Scientist: The target is a bacterial PaaI family thioesterase: MDTSPAPPLLNPFADLIGLRFSECVQGESVCHLALTPALLNPYGVAHGAVLYALADTGMGKALVSLLDAGQRCATIEIKISYFRPMTAGEVRCEAKVVHKGGRVAFLEATLYQGQEAAGQATGTFAIFAARPGR

The starting minibinder is: ETITVNATSEDELRERLEEVLEILEAIGGSLDSDKIAKLIAKNDDYLDVAASFLKFQAEKRGIELRVYLQ

Predicted structure:
């Protein structure tokens, strides 16, 4: 029954990098990613772009959890700082809305391995009306 | 073990994700199922997050959840 060509995944980028959420309510989110060899740079350290994706996605969905039906958000700007290299294991990103206005929101996210902070981000997001049909 | 969801609409996807929630509760015991069910029901914009929650819970039960929307 499953020999037909694979249909498109619901969220192919998240599946590609292994990004999953364990919490996403009330302006906060927690997402996770396991560092596989494909996500490391040639020196065996987590690629900064992958960690950025975790923070960007985490912050965006934390904001979406406060939006009304018919609203969407988009990243304006993210600043991210990496405190130490990560080479293997699970990365956890905890994100929260710090301030939400009508059109712009400010967010923070922290990257962890276990209980140790390994990076931090701040972000500014636009809020706008979704187009019909979506 | 793999659970595969193949949906052709967001309405079908919601229905199938609710079924997965029930399956995972039956296998592994309690989830914060009220929170997850509310997220599934909130609106279509949250179905990708709801699927992600269920993937996480499935992994804890040794199950790979794959979700497709055409």
């Amino acid at each position: 029954m499953d020999t037909s060509p694979a249909p498109p995944l619901l969220n192919p980028f998240a599946d590609l990098i292994g990004l999953r959420f364990s919490e996403c309510v009330q302006g906060e989110s927690v997402c996770h990613l396991a560092l596989t060899p494909a996500l490391l740079n040639p020196y065996g350290v987590a690629h900064g772009a992958v960690l950025y994706a975790l923070a960007d996605t985490g912050m965006g969905k934390a904001l979406v959890s406060l939006l009304d039906a018919g609203q969407r958000c988009a990243t304006i700007e993210i600043k991210i700082s990496y405190f130490r290299p990560m080479t293997a294991g699970e990365v956890r990103c905890e994100a929260k809305v710090v301030h939400k206005g009508g059109r712009v929101a400010f967010l923070e996210a922290t990257l962890y391995q276990g209980q140790e902070a390994a990076g931090q981000a701040t972000g500014t997001f636009a809020i706008f009306a979704a187009r019909p049909g979506r | 073990e793999t659970i595969t969801v193949n949906a052709t609409s967001e309405d079908e996807l919601r229905e199938r994700l609710e079924e997965v929630l029930e399956i995972l509760e039956a296998i592994g015991g309690s989830l914060d199922s009220d929170k997850i069910a509310k997220l599934i029901a909130k609106n279509d914009d949250y179905l990708d997050v709801a699927a992600s929650f269920l993937k996480f819970q499935a992994e804890k039960r040794g199950i790979e959840l794959r979700v497709y929307l055409q």

Colleague: All the complexes here are modelled, so structures and binding outcomes alike are predictions, not measurements.

Scientist: Do Phe53→Ile and Phe56→Tyr, in the binder's third helix, leave binding unchanged?

Colleague: No, predicted binding goes up, and this variant becomes the incumbent. The starting design has no reliable placement on the target. Now Ile53 rests against the target's Phe21 and Ser22, while Tyr56 covers Arg20, Phe21, Ser22 and His32. A branched side chain beside an aromatic ring plausibly suits these strands, though neither change can take the credit alone.

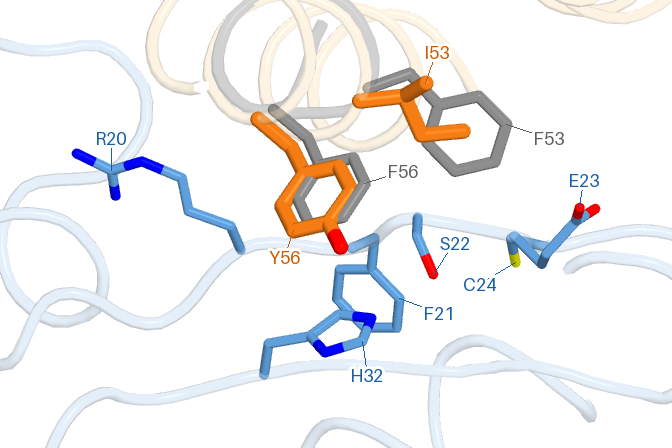
Phe53→Ile and Phe56→Tyr near target Arg20, Phe21, Ser22 and His32, with old side chains gray, new ones orange and target residues blue. Dashes in these pictures mark polar contacts in a single prediction; the text goes by what most predictions agree on, which may be fewer bonds.

Scientist: Would Tyr46→Pro, in the loop before that helix, and Ser52→Gln, within it, compromise the binder's hold?

Colleague: Yes, the predicted hold weakens. In the incumbent, Tyr46 hydrogen-bonds to the backbone of target Val64 and Ser65, and Ser52 to that of target Phe21. The variant has no dependable pose. Proline may constrain the loop, or glutamine may be too long for serine's place.

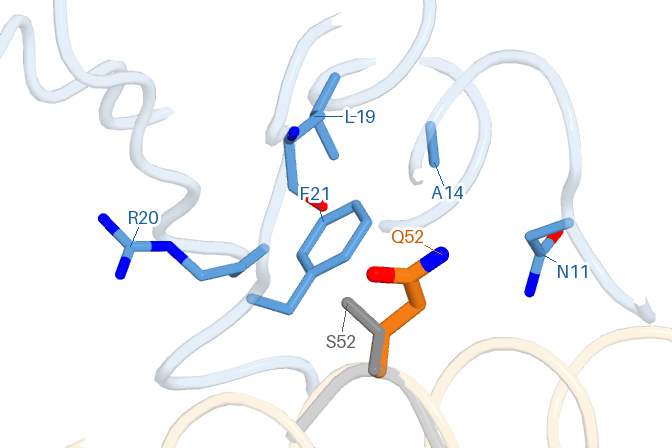
Ser52→Gln with target Leu19, Arg20 and Phe21.

Scientist: Quick question: do Lys55→Met and Tyr56→Phe, both in the third helix, improve binding?

Colleague: Yes, it is predicted to rise, and both changes carry forward. Met55 gives up lysine's salt bridge to target Asp15 but still lies against target Arg20, and Phe56 keeps tyrosine's neighbors. Perhaps an uncharged chain sits more comfortably beside arginine, but the contacts alone don't explain the gain.

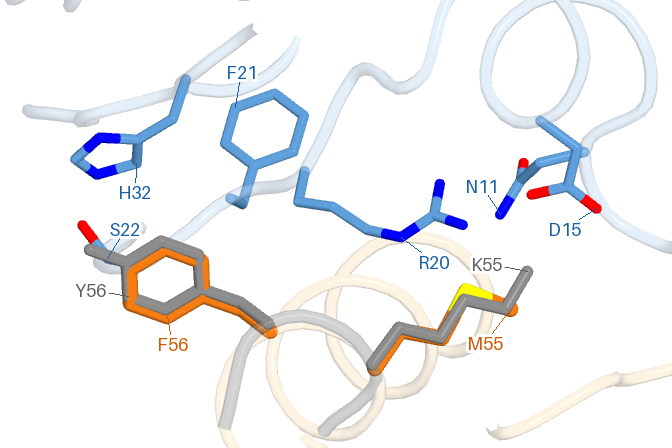
Lys55→Met and Tyr56→Phe with target Asp15, Arg20, Phe21 and His32.

Scientist: Does Lys35→Arg, in the second helix, reduce how well the binder holds on?

Colleague: No, the modelled hold is about the same, so Lys35 stays. Both residues form a salt bridge with target Glu23, and arginine's additional packing there brings no evident benefit. Either positive side chain seems to serve.

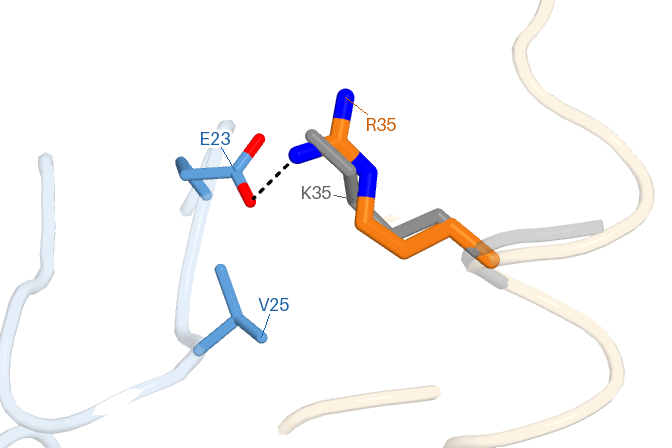
Lys35→Arg with target Glu23 and Val25.

Scientist: Is the variant with Leu13→Glu in the first helix and Asp45→His in the loop worse than the incumbent?

Colleague: Yes, far worse in the predictions. Leu13 nestles against target Leu10, whereas Glu13 only grazes it, and binder Leu69 loses its contact there too. Asp45 brushes the target lightly, while His45 meets target Ala69 and Arg72 and hydrogen-bonds to the Ala69 backbone. A charge in the hydrophobic cluster around Leu10 may outweigh those additions, although histidine could also be at fault.

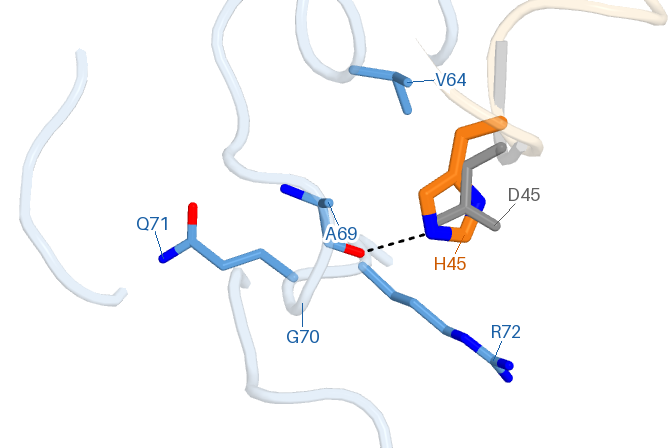
Asp45→His with target Ala69, Gly70, Gln71 and Arg72.

Scientist: I'm thinking about Ser52→Glu in the binder. Worth it?

Colleague: Probably not; binding is predicted to fall sharply. Serine's hydrogen bond to the backbone of target Phe21 gives way to a complex that cannot be placed with confidence. This change comes alone, so position 52 itself matters. Together with the glutamine variant, it suggests that a short hydroxyl side chain fits here and longer ones do not.

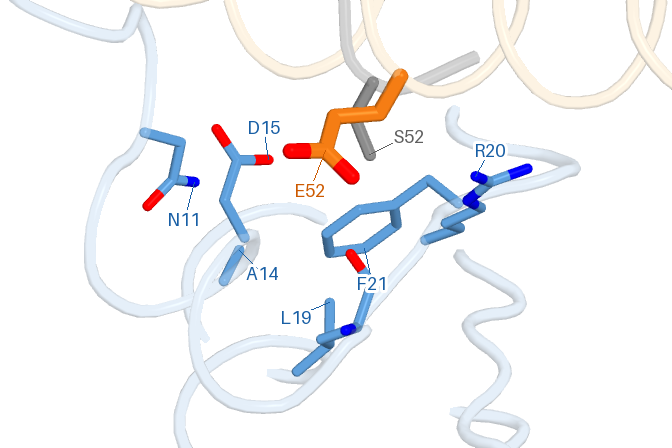
Ser52→Glu with target Asp15, Leu19, Arg20 and Phe21.

Scientist: Do Lys35→Ser and Asp48→Ser, the latter early in the third helix, leave binding unchanged?

Colleague: No, computed binding goes down. Ser35 loses the salt bridge to target Glu23 and finds no lasting partner. Ser48 retains aspartate's contact with target Leu10 and its backbone hydrogen bond to Asn11, but the salt bridge with target Lys61 becomes an ordinary hydrogen bond. Lost charge pairing is the likely cost, at either site or both.

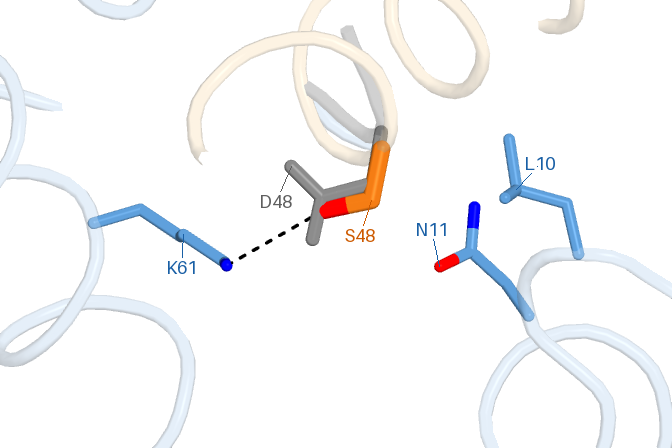
Asp48→Ser with target Leu10, Asn11 and Lys61.

Scientist: Would Leu47→Asp and Phe56→Leu, both in the third helix, loosen the hold?

Colleague: Yes, the predicted hold is much weaker, and no trustworthy pose remains. In the incumbent, Leu47 just skims target Leu10, while Phe56 spreads across target Arg20, Phe21, Ser22 and His32. Leucine may cover that surface poorly, and aspartate may disturb the binder's own packing.

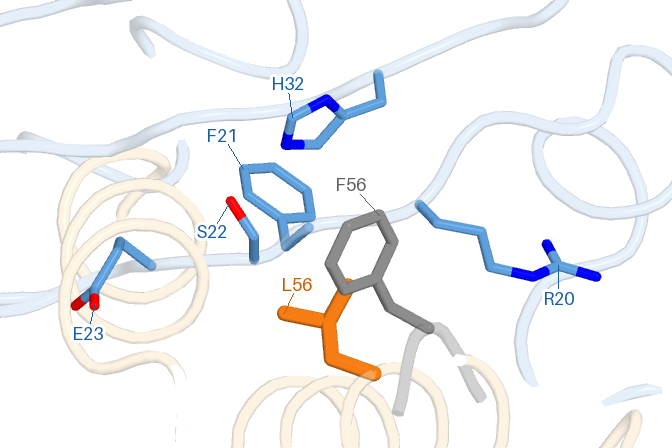
Phe56→Leu, laid onto the earlier design's pose, with target Arg20, Phe21, Ser22 and His32.

Scientist: Do Ser9→Tyr, in an early loop, and Asp48→Tyr make the binder bind better?

Colleague: No, it is expected to bind far worse. Ser9 has no consistent target contact, whereas Asp48 engages target Leu10, Asn11 and Lys61. The variant's placement is uncertain. A bulky neutral ring at 48 cannot form the salt bridge and may crowd the site, but Tyr9 could contribute too.

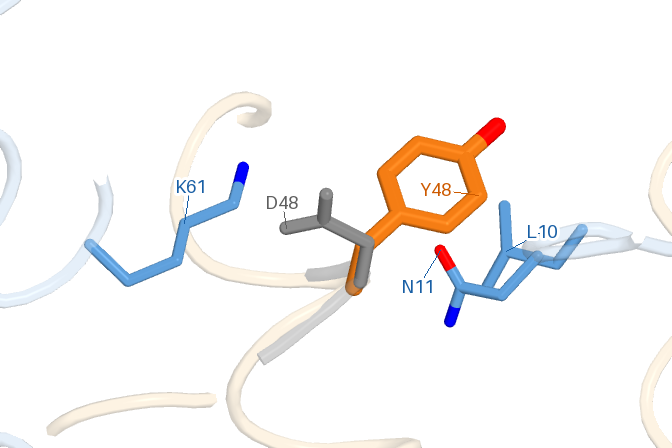
Asp48→Tyr, laid onto the earlier design's pose, with target Leu10, Asn11 and Lys61.

Scientist: Do Asn6→Lys, in the first strand, and Phe56→Tyr weaken the binder's grip?

Colleague: No, the modelled grip becomes firmer, making this the incumbent. Asn6 faintly touches target Pro7, while Lys6 has no regular partner. Tyr56 covers the same target residues as phenylalanine, and binder Asn43 loses contact with target Ala69. None of that accounts for the gain. Each ring has now appeared at 56 in an improved variant, so neither is clearly superior.

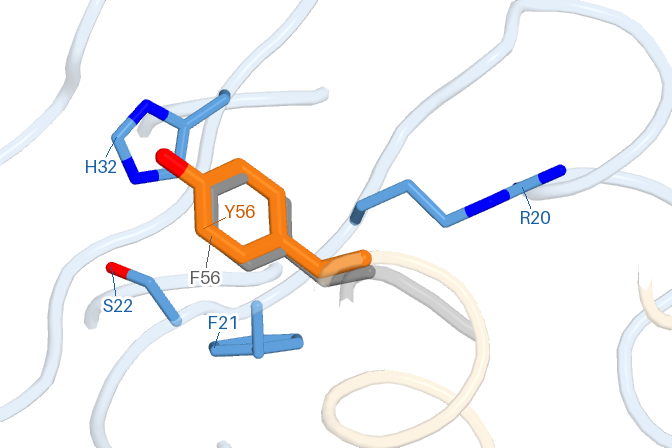
Phe56→Tyr with target Arg20, Phe21, Ser22 and His32.

Scientist: Is the Tyr46→Ala and Asp48→Glu variant worse at binding than the incumbent?

Colleague: No, the predictions are comparable, and the incumbent stays. Ala46 drops tyrosine's hydrogen bond to target Ser65 and hardly reaches Val64. Glu48 keeps the salt bridge to target Lys61 but leaves Leu10 and Asn11, and binder Glu59 lets go of target Arg20. New contacts may compensate: binder Leu39 meets target Cys24, and binder Lys42 meets target Ser65 and Leu66.

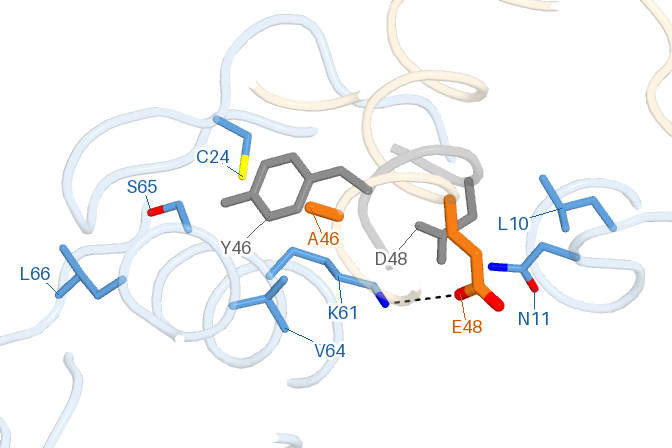
Tyr46→Ala and Asp48→Glu with target Leu10, Asn11, Lys61, Val64 and Ser65.

Scientist: What about Gly29→Ala, in a loop, together with Asp48→Glu? Worth it?

Colleague: Probably not; a fall in binding is predicted. Position 29 has no persistent target contact either way. Glu48 still pairs with target Lys61 and hydrogen-bonds to Asn11, and binder Tyr46 gains a bond to the target's Val64 backbone. However, aspartate's backbone bond to Asn11 and its Leu10 contact are gone. The longer acid may fit less well, or the loop may need glycine's flexibility.

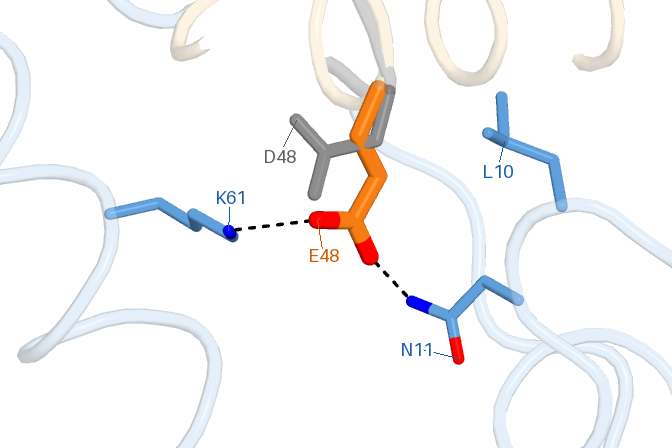
Asp48→Glu with target Leu10, Asn11 and Lys61.

Scientist: Do Tyr46→Asn and Tyr56→Ser leave binding as it is?

Colleague: No, predicted binding drops. Asn46 trades tyrosine's backbone partner, target Ser65, for Lys61 and stays beside Val64. Ser56 only brushes target Arg20 and Phe21, leaving much of the ring's footprint bare. Binder Asp44, Asp45 and Val49 gain contacts, but Asp48 loses its bond to target Asn11, and Glu59 its packing against target Arg20. The missing ring at 56 is a plausible cause, though not an isolated one.

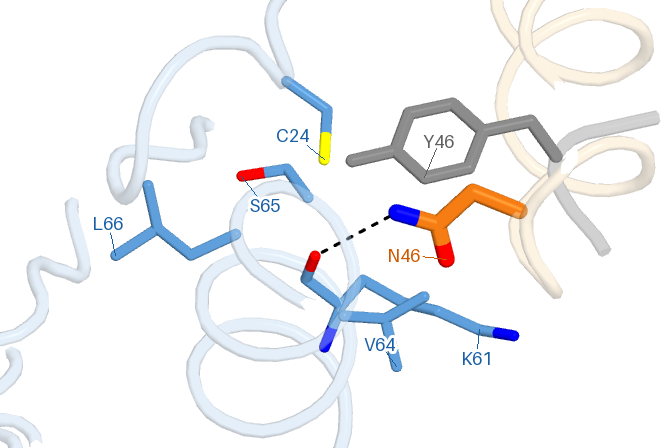
Tyr46→Asn with target Lys61, Val64 and Ser65.

Scientist: Would Tyr46→Glu on its own compromise the hold?

Colleague: Unlikely; the hold is predicted to tighten, and this becomes the incumbent. Glu46 keeps contact with target Val64 but gives up Ser65, including the hydrogen bond. Meanwhile binder Asp45 gains a hydrogen bond to the backbone of target Gly70, and binder Val49 settles against target Phe21. Glutamate forms no salt bridge here, so the benefit may come from letting its neighbors seat better.

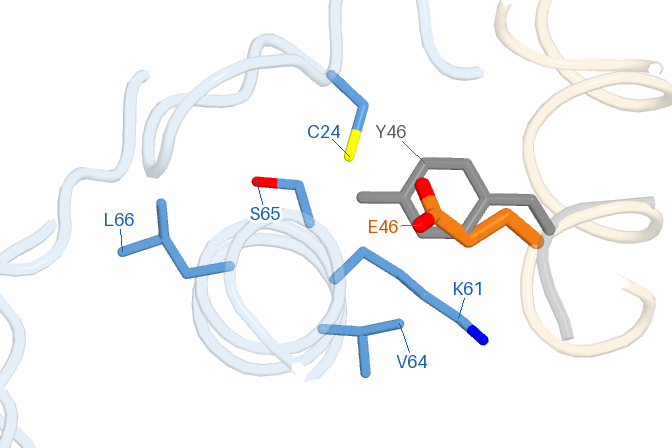
Tyr46→Glu with target Lys61, Val64 and Ser65.

Scientist: Do Glu25→Ile in the first helix and Val49→Ala in the third give better binding?

Colleague: No, computed binding is worse. Position 25 makes no stable target contact with either side chain. Val49 spans target Phe21 and Cys24, but alanine reaches only Cys24, and binder Asp48 loses its backbone bond to target Asn11. The smaller side chain probably leaves a hydrophobic spot underfilled, though Ile25 might affect the fold.

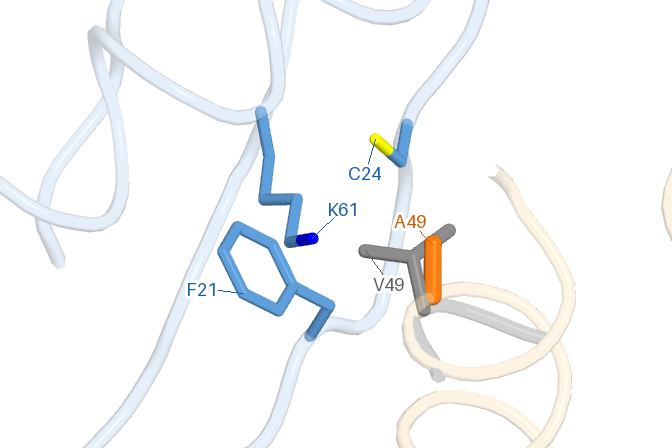
Val49→Ala with target Phe21 and Cys24.

Scientist: Do Asp48→Glu and Gln57→His, further along the same helix, reduce the hold?

Colleague: Yes, the expected hold is reduced. Neither residue at 57 steadily engages the target. Glu48 preserves the salt bridge with target Lys61 and touches Asn11, but again lacks aspartate's Leu10 contact and backbone bond. Binder Asp45 also loses its bond to target Gly70. The recurring losses suggest that length matters at 48 as well as charge, although glutamate never appears alone.

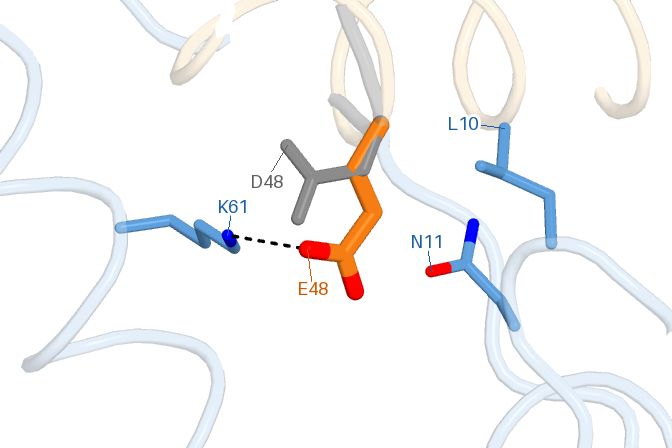
Asp48→Glu with target Leu10, Asn11 and Lys61.

Scientist: Is the Lys35→Arg and Val49→Ala variant worse than the incumbent?

Colleague: Yes, it is predicted to be far worse. Arg35 maintains the salt bridge to target Glu23. Ala49 keeps target Cys24 and picks up Lys61 but loses Phe21, and binder Asp48 again loses its backbone bond to target Asn11. Arginine alone made little difference earlier, so suspicion falls on alanine, though the contacts don't explain why this drop is so large.

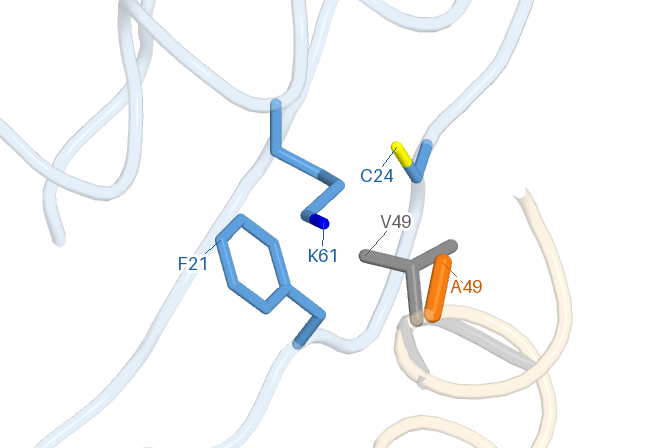
Val49→Ala with target Phe21, Cys24 and Lys61.

Scientist: Which design comes out best overall?

Colleague: The one carrying Asn6→Lys, Tyr46→Glu, Phe53→Ile, Lys55→Met and Phe56→Tyr. It has a confidently modelled interface and is predicted to bind far better than the start.

Its sequence is: ETITVKATSEDELRERLEEVLEILEAIGGSLDSDKIAKLIAKNDDELDVAASILMYQAEKRGIELRVYLQ

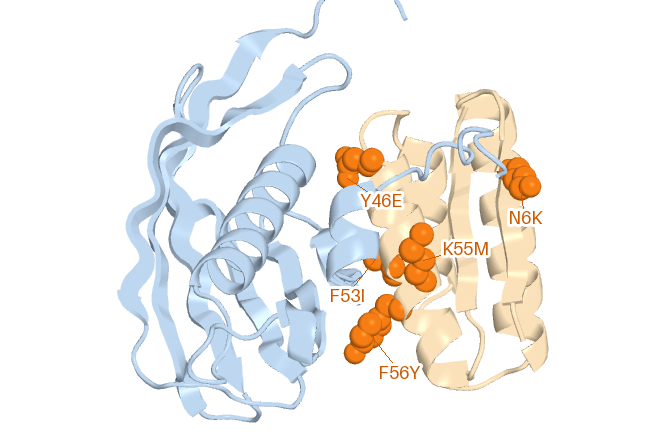
The whole final complex, with the target pale blue, the binder pale orange and side chains that differ from the start as orange spheres.

Scientist: So what does this target want from a binder?

Colleague: The predictions favor a helix laid along the target's Arg20 to Cys24 strand. On the binder, that means valine's hydrophobic bulk at 49, a small serine at 52 to bond with the target's Phe21 backbone, Ile53 and Met55 for packing, and an aromatic ring at 56.

They also favor complementary charges: binder Asp48 with target Lys61, lysine or arginine at binder 35 with target Glu23, and binder Glu59 with target Arg20. In the binder's loop, glutamate is preferred to tyrosine at 46, and nearby Lys42 and Asp45 bond to the backbone of target Ser65 and Gly70.

Binder Leu13, Val67, Tyr68 and Leu69 enclose the target's Pro7 to Leu10 loop, with Val67 and Leu69 pairing backbone to backbone, though that strand is never varied.

The clearest thing to avoid is glutamate at 52. With less certainty, because those changes come in pairs, the predictions also disfavor glutamine there, shrinking Val49, removing the ring at 56, replacing Asp48 and putting a charge at 13.